User: How does this 68-residue minibinder sit on its target, a DUF4352 domain-containing protein from Traorella?

Target: MDLIKIRKNKTQLHLLCKDHIPNFAMKNEFQTITFSLKINRLEIHEDEYFGYVIEEGGAFLCIDLTIKNLTGEILSFSRSDFLISYDRDGPFDAEEYFGADNQFNDLLVIQPFESVNGKYVYTISKSAKKIAFKYYESYDDQHMKEYRLRYVISQ

Starting design: SEYGPPLLDADGNVTAVPVPNDDDNATDADVEEILRAIDAFNATGERSREAARRYFDDFMRDFYRRRQ

Modelled complex:
């Protein structure tokens, strides 16, 4: 791995890192200050999913992922922390827990340095062709960083 | 490799292909070309993660080279 050697102030460091990292780096994972997240699989169900009925024209997008707590403290996430946009719509929260196989509960608690694997379920259009999985990390009162994983999906 | 591999379902079919995080300007034609590549790979009957990764590493390299 080639490291970027930076001699400039903090603002120019940020710009150089953004400009140096190729936009075509297509990833299934990202790492924040406190956790890493990897998407393992996406599945789409167009009819009924574990007894939960889908509105006409909709589909469930099931995202199988692994989250690792990188800290020595307990981390918690709600189903609203990981968002999906599709095509020109969104972002939307994950569906409430309804007992789908390996579905995360509405509140997810991860012990220090532990990894967990599970699914979040989202409702999308059955005609959707693009999705973006998003997470927002807040730094202070006015600043947050967006982490994004983008896909072309086949239905 | 610098490209993330495609995502497969439980049956081994490719269901998602990662694209650049900041590519908000992909045209409908760009998306359709990627969808055709997915259909083409799935039509081969290959169900191996390794084969899918190799196919899409080659495809995406050529695809983005042509866009520049």
């Amino acid at each position: 791995m080639d490291l970027i050697k930076i001699r400039k102030n903090k603002t120019q460091l940020h710009l150089l890192c953004k400009d140096h990292i190729p936009n075509f780096a297509m990833k299934n994972e990202f790492q924040t200050i406190t956790f890493s997240l990897k998407i393992n699989r996406l599945e789409i169900h167009e009819d009924e999913y574990f007894g939960y009925v889908i509105e006409e024209g909709g589909a469930f997008l099931c995202i199988d992922l692994t989250i690792k707590n990188l800290t020595g403290e307990i981390l918690s996430f709600s189903r609203s922390d990981f968002l999906i946009s599709y095509d020109r719509d969104g972002p939307f929260d994950a569906e409430e827990y309804f007992g789908a196989d390996n579905q995360f509960n509405d509140l997810l608690v991860i012990q220090p340095f532990e990894s967990v694997n599970g699914k979040y379920v989202y409702t999308i259009s059955k005609s959707a062709k693009k999705i973006a999985f998003k997470y927002y990390e807040s730094y202070d009162d006015q600043h947050m960083k967006e982490y994004r994983l983008r896909y072309v999906i086949s239905q | 490799s610098e490209y993330g591999p495609p995502l497969l379902d439980a049956d081994g079919n490719v269901t998602a292909v990662p694209v650049p995080n900041d590519d908000d300007n992909a045209t409908d034609a760009d998306v359709e070309e990627i969808l055709r590549a997915i259909d083409a790979f799935n039509a081969t009957g290959e169900r191996s993660r390794e084969a899918a990764r190799r196919y899409f590493d080659d495809f995406m390299r050529d695809f983005y080279r042509r866009r520049q």

Model: All structures and binding effects here are inferred by computation, not measured. Binder residues 15 to 19 pair, backbone to backbone, with the target strand from R150 to S154. Binder L7 lies against target N28, R41, L42 and Y151. The binder's first helix covers target K129, K130 and V152, while its second helix and N-terminal loop meet target M26.

User: What does G4L+Q68I do?

Model: Binder G4 shares a backbone hydrogen bond with target M26; binder Q68 has no stable contact. The pair brings a large predicted loss. L4 touches M26 but loses the bond, perhaps because the loop needs glycine's flexibility, though neither substitution is tested alone.

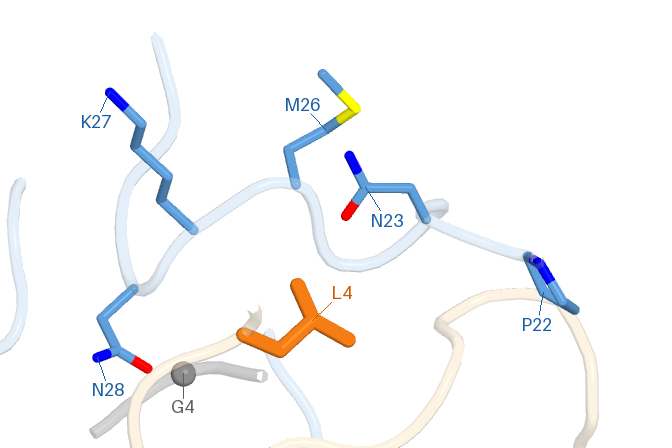
G4L near target M26, K27 and N28, with the old side chain gray, the new one orange and target residues blue. Dashes in these pictures mark polar contacts in a single prediction; the description keeps to bonds found in a majority of the models.

User: And T15V+V19I on the starting design?

Model: Binder T15 hydrogen-bonds to target L42 and S154, and binder V19 rests on target R150 and Y151. This design outperforms the start in silico, and both substitutions carry forward. The strand pairing holds, while V15 now packs against target L42 and I19 also reaches target V152. Extra nonpolar contact probably helps.

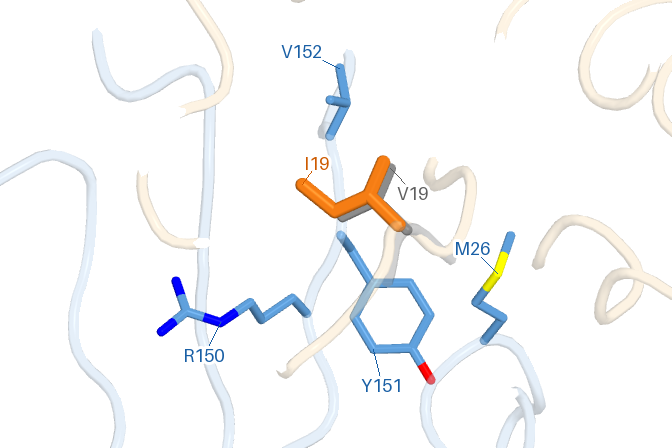
V19I beside target R150, Y151 and V152.

User: What about adding N21P+N42R?

Model: Binder N21 hydrogen-bonds to target R148, while binder N42 has no lasting partner. The pair is predicted to boost binding and joins the best design so far. P21's backbone bonds to target R148 and R150, and binder R42 to target S154. Binder L8 gains a backbone bond to target L42, though G4 loses its own. Proline may stiffen the loop while arginine adds reach.

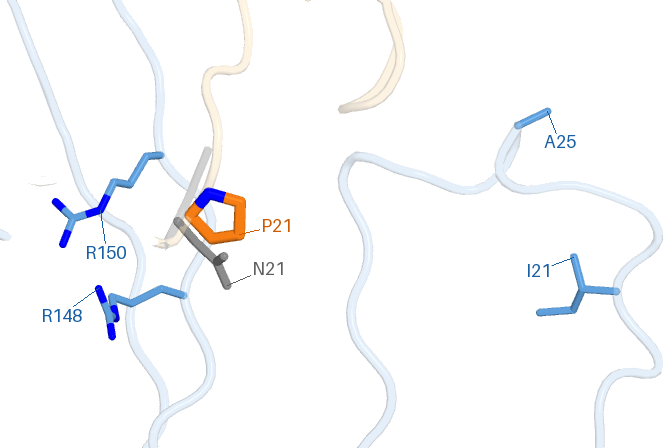
N21P among target I21, A25, R148 and R150.

User: How does L7E+R42V fare?

Model: Binder L7 nestles among target N28, I39, L42 and Y151, and binder R42 bonds to target S154. The design greatly underperforms the best so far in silico. E7 shifts to target R41 and L42, V42 has no steady contact, and binder P5 and L8 lose their earlier backbone bonds. A charge probably suits leucine's largely nonpolar site poorly.

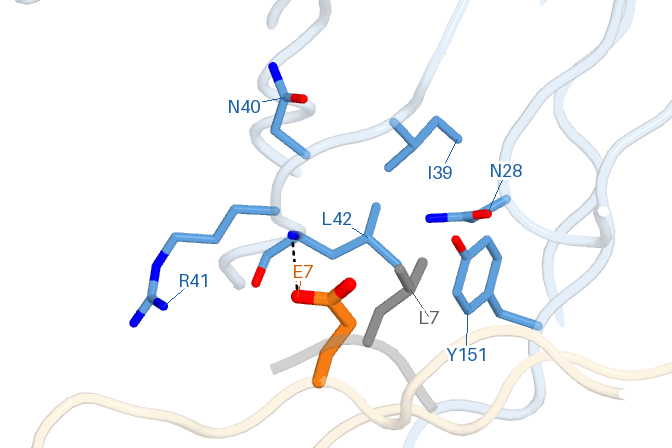
L7E with target N28, I39, R41, L42 and Y151.

User: What happens with L8I+I34F?

Model: Binder L8 bonds to the backbone of target L42, and binder I34 touches target V152. The pair is predicted to be very damaging. No reliable bound arrangement emerges, so contacts cannot explain why.

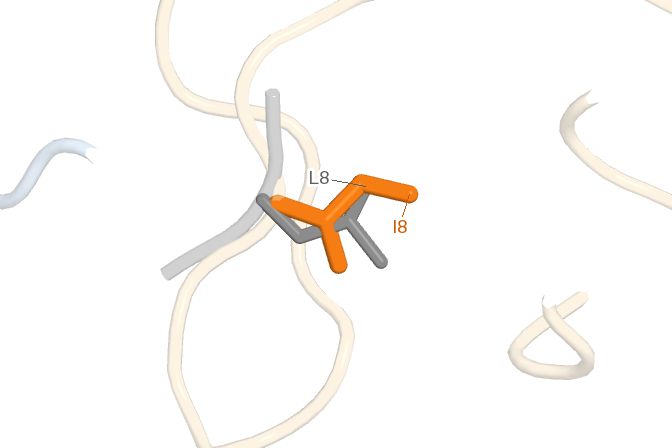
L8I laid onto the earlier design's pose, with no target residue near enough to draw.

User: And P21D+L35A?

Model: Binder P21 contacts target R148 and R150; binder L35 covers target K129, V152 and S154. The substitutions are predicted to be harmless, but without a gain they are not kept. D21 adds a salt bridge to R148, and A35 only grazes the target. Binder I38 and D39 pick up contacts, which may compensate.

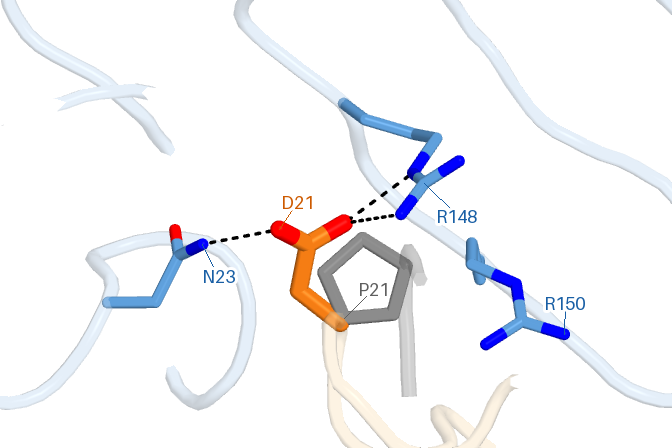
P21D near target N23, R148 and R150.

User: What comes of L7S+I34W?

Model: Binder L7 occupies the site around target I39 and Y151, and binder I34 meets target V152. Binding is predicted to diminish sharply, and the binder cannot be placed with confidence. Serine may underfill the first site, or tryptophan may crowd the second.

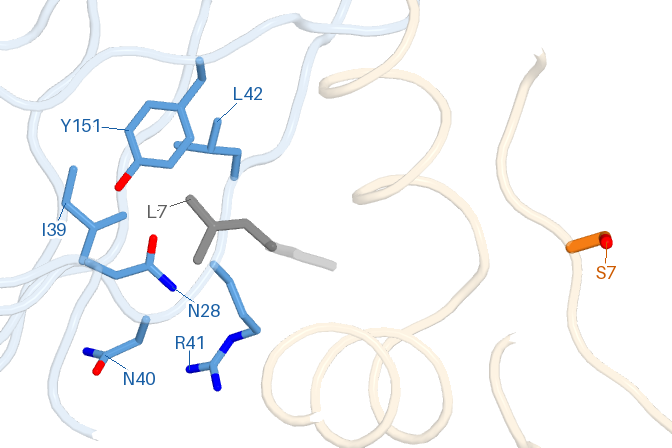
L7S laid onto the earlier design's pose, near target N28, I39, L42 and Y151.

User: How about D24Y+R49S?

Model: Binder D24 forms a salt bridge with target R150, while binder R49 sits near the like-charged target R41. Predicted binding is about unchanged, and neither is kept. Y24 bonds to R150 through its backbone, and S49 has no stable contact. Losing an attraction and a repulsion together may cancel out.

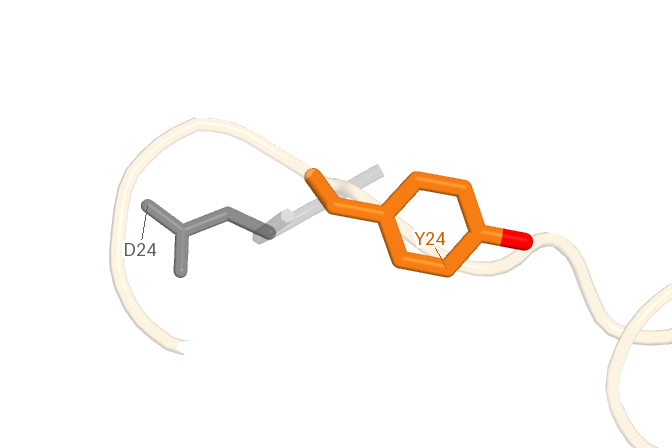
D24Y with the old binder laid onto the new pose and no target residue near enough to draw.

User: What does V17L+I19L do?

Model: Binder V17 and I19 pair with the backbones of target V152 and R150, and I19 also leans on target R150 to V152. The result is a predicted loss. Those contacts all persist, so they do not explain it. Possibly the beta-branched valine and isoleucine hold an extended backbone better than leucine.

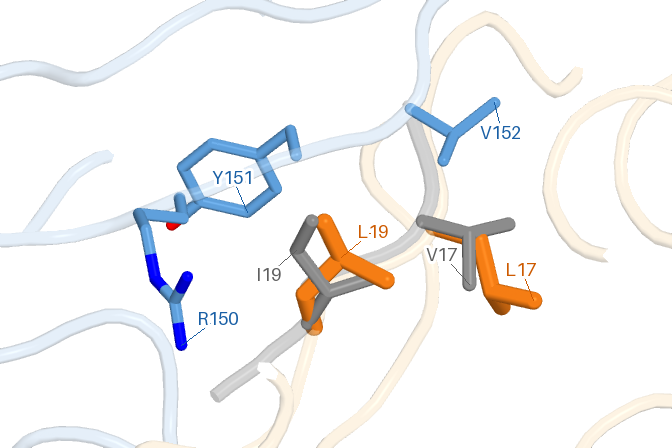
V17L+I19L along target R150, Y151 and V152.

User: And P20R+A26L?

Model: Binder P20 just brushes target R150, as binder A26 does target K130. The pair is predicted to be helpful and enters the best design so far. R20 lies against target M26, L26 still only skims K130, and binder D23 gains a backbone bond to R150. Replacing proline may let the loop settle differently, but the credit cannot be divided.

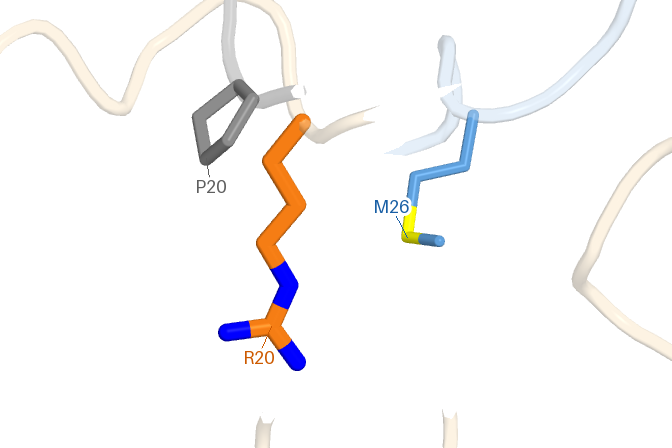
P20R beside target M26.

User: What about L7F+L35A on that design?

Model: Binder L7 touches target N28, I39, L42 and Y151; binder L35 touches target K129, V152 and S154. The pair is predicted to be tolerated, with no advantage to carry forward. F7 keeps leucine's partners and adds target N40 and R41, suggesting room for a larger nonpolar group. Meanwhile A35 loses most contact, and binder L8's backbone bond and D24's salt bridge disappear.

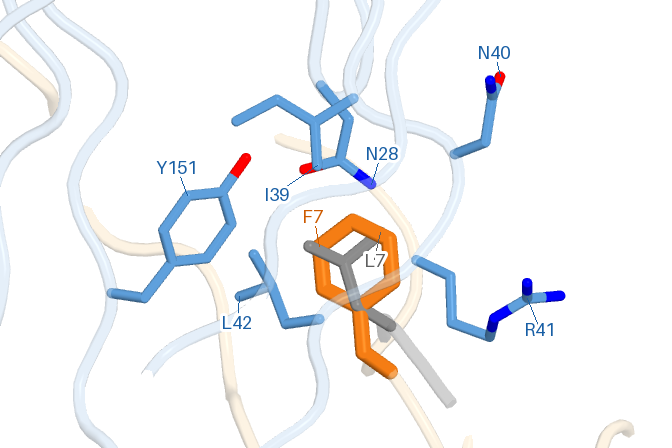
L7F among target N28, I39, N40, R41, L42 and Y151.

User: How does L7E+I38V compare?

Model: Binder L7 fills that same site, and binder I38 rests on target S154. This design underperforms in silico. E7 again leaves target I39 and Y151, binder P5 and L8 lose backbone bonds, and V38 scarcely reaches S154. The repeated pattern points toward glutamate, although the shorter valine may contribute.

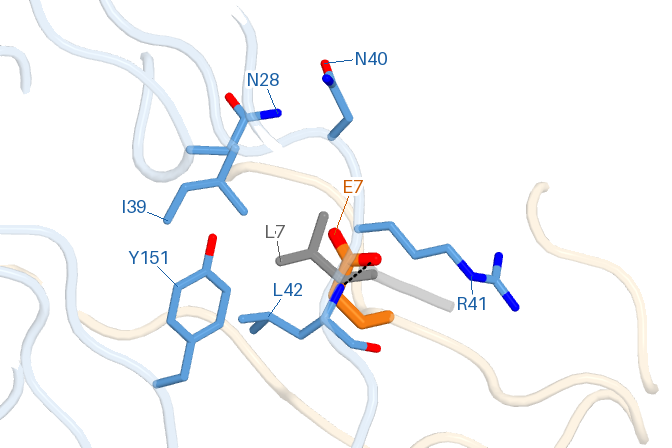
L7E near target I39, R41, L42 and Y151.

User: And A10Y+R20M?

Model: Binder A10 lightly touches target R41 and E43, and binder R20 lies on target M26. There is no clear predicted gain or loss, so neither stays. Y10 contacts target R41, E43, D64 and K119, hydrogen-bonding to D64, while M20 leaves M26. The effects may offset each other, or both may matter little.

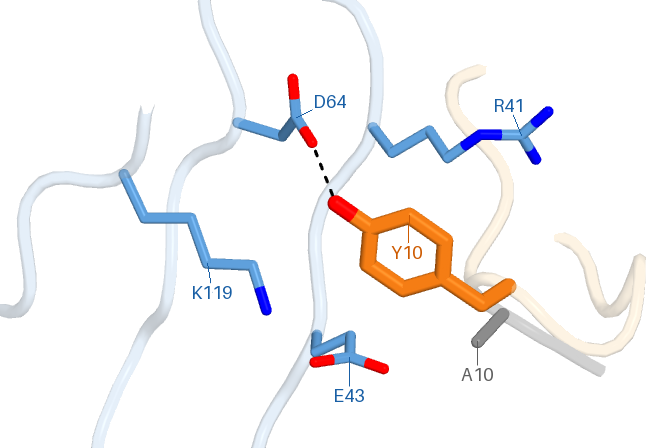
A10Y with target R41, E43, D64 and K119.

User: What happens with L7Q+R20Q?

Model: Binder L7 spans target N28, I39, L42 and Y151, and binder R20 meets target M26. The pair is predicted to be harmful. Of those partners, Q7 retains only L42, and Q20 loses M26. Binder L8's backbone bond goes too. A polar side chain again seems a poor replacement for leucine.

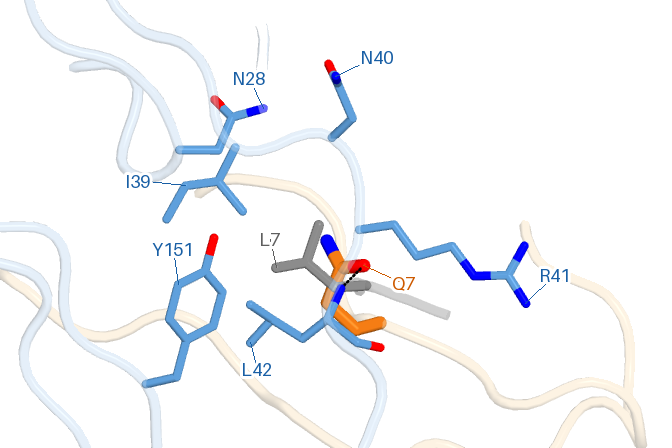
L7Q near target N28, I39, L42 and Y151.

User: What about A16R+V31A?

Model: Binder A16 sits against target L42 and Y151, and binder V31 against target K129, K130 and V152. A large predicted loss follows, with no dependable model of the complex. Arginine may not fit alanine's space, and trimming valine may loosen the helix's packing, but both ideas are conjecture.

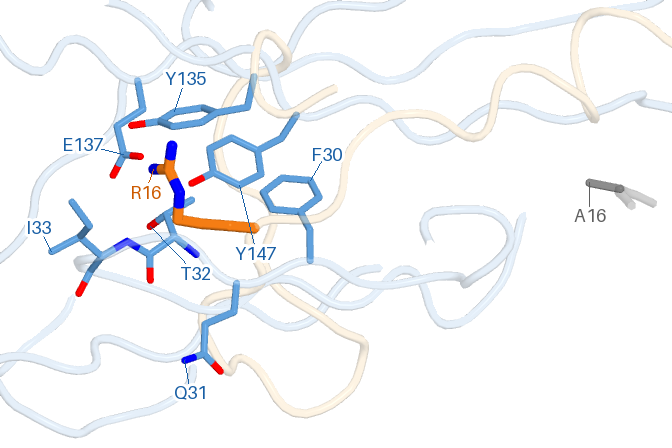
A16R laid onto the earlier design's pose, with target F30, Q31, T32, I33, Y135, E137 and Y147.

User: And I19V+R20Q?

Model: Binder I19 contacts target R150, Y151 and V152; binder R20 contacts target M26. The design performs about equally in silico and is not adopted. V19 keeps the backbone bond but loses V152, Q20 leaves M26, and binder D22 gains a salt bridge to target R148. Neither old side chain appears essential.

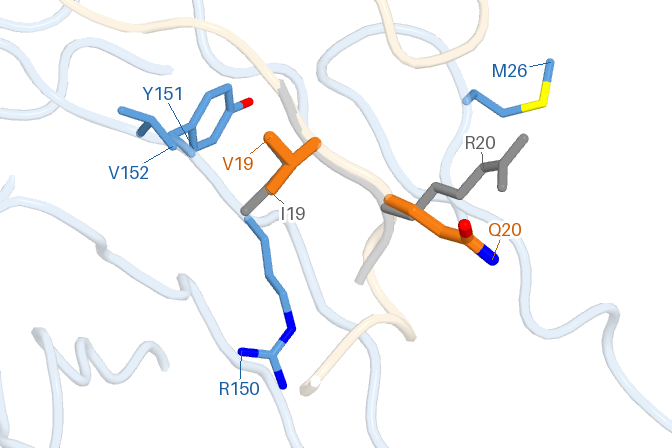
I19V+R20Q beside target M26, R150, Y151 and V152.

User: How does P5F+D39G fare?

Model: Binder P5's backbone bonds to target N28, and binder D39 hardly reaches target S154. The pair is predicted to be harmless, leaving the best design so far unchanged. F5 keeps the bond and adds contact with target M26 and K27. That packing may be worth little, or glycine may offset it by destabilizing the helix.

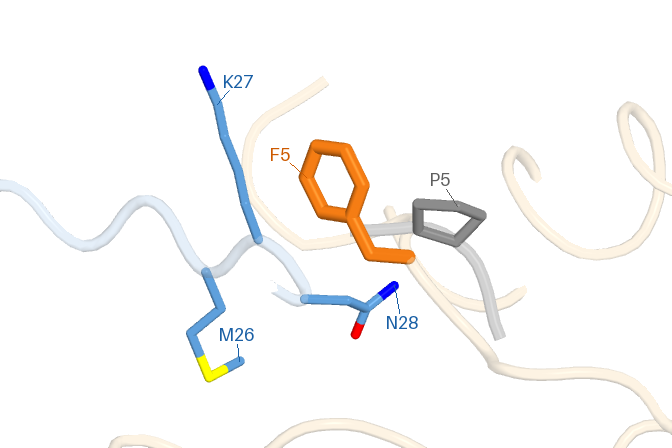
P5F beside target M26, K27 and N28.

User: What does A16S+R42I do?

Model: Binder A16 touches target L42 and Y151, and binder R42 bonds to target S154. Together the substitutions are predicted to diminish binding greatly. S16 keeps only Y151, I42 has no stable contact, and binder L8 loses its backbone bond. A hydroxyl may suit this nonpolar spot poorly, though losing arginine's bond could also matter.

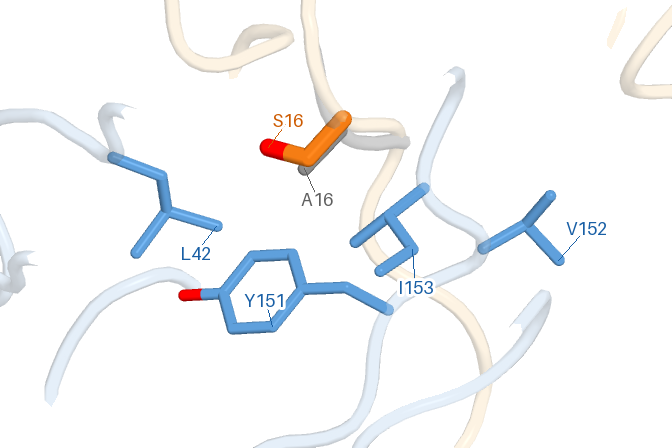
A16S near target L42, Y151, V152 and I153.

User: Which design is best overall?

Model: The one carrying T15V+V19I+P20R+N21P+A26L+N42R. It far outperforms the start in silico, and its interface is predicted with confidence.

Its sequence: SEYGPPLLDADGNVVAVPIRPDDDNLTDADVEEILRAIDAFRATGERSREAARRYFDDFMRDFYRRRQ

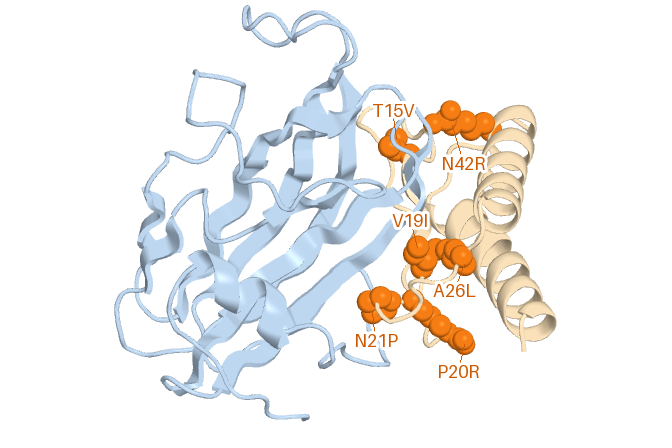
The whole final complex, with the target pale blue, the binder pale orange and side chains that differ from the start as orange spheres.

User: So what does this target want from a binder?

Model: The predictions favor an extended segment paired with target R150 to S154, with beta-branched nonpolar residues at binder positions 15, 17 and 19 and a small alanine at 16. They also favor leucine or phenylalanine at binder position 7, against target I39, L42 and Y151. On the binder's helix, I34 covers target V152 and R42 reaches target S154. Proline or aspartate suits binder position 21 beside target R148, while binder positions 5, 10, 20, 24 and 35 appear permissive.

Because substitutions come in pairs, blame for any one is an inference. Still, the predictions argue against polar or charged residues at binder positions 7 and 16, aromatics at 34, leucines at both 17 and 19, and nonpolar replacements for binder G4 or R42.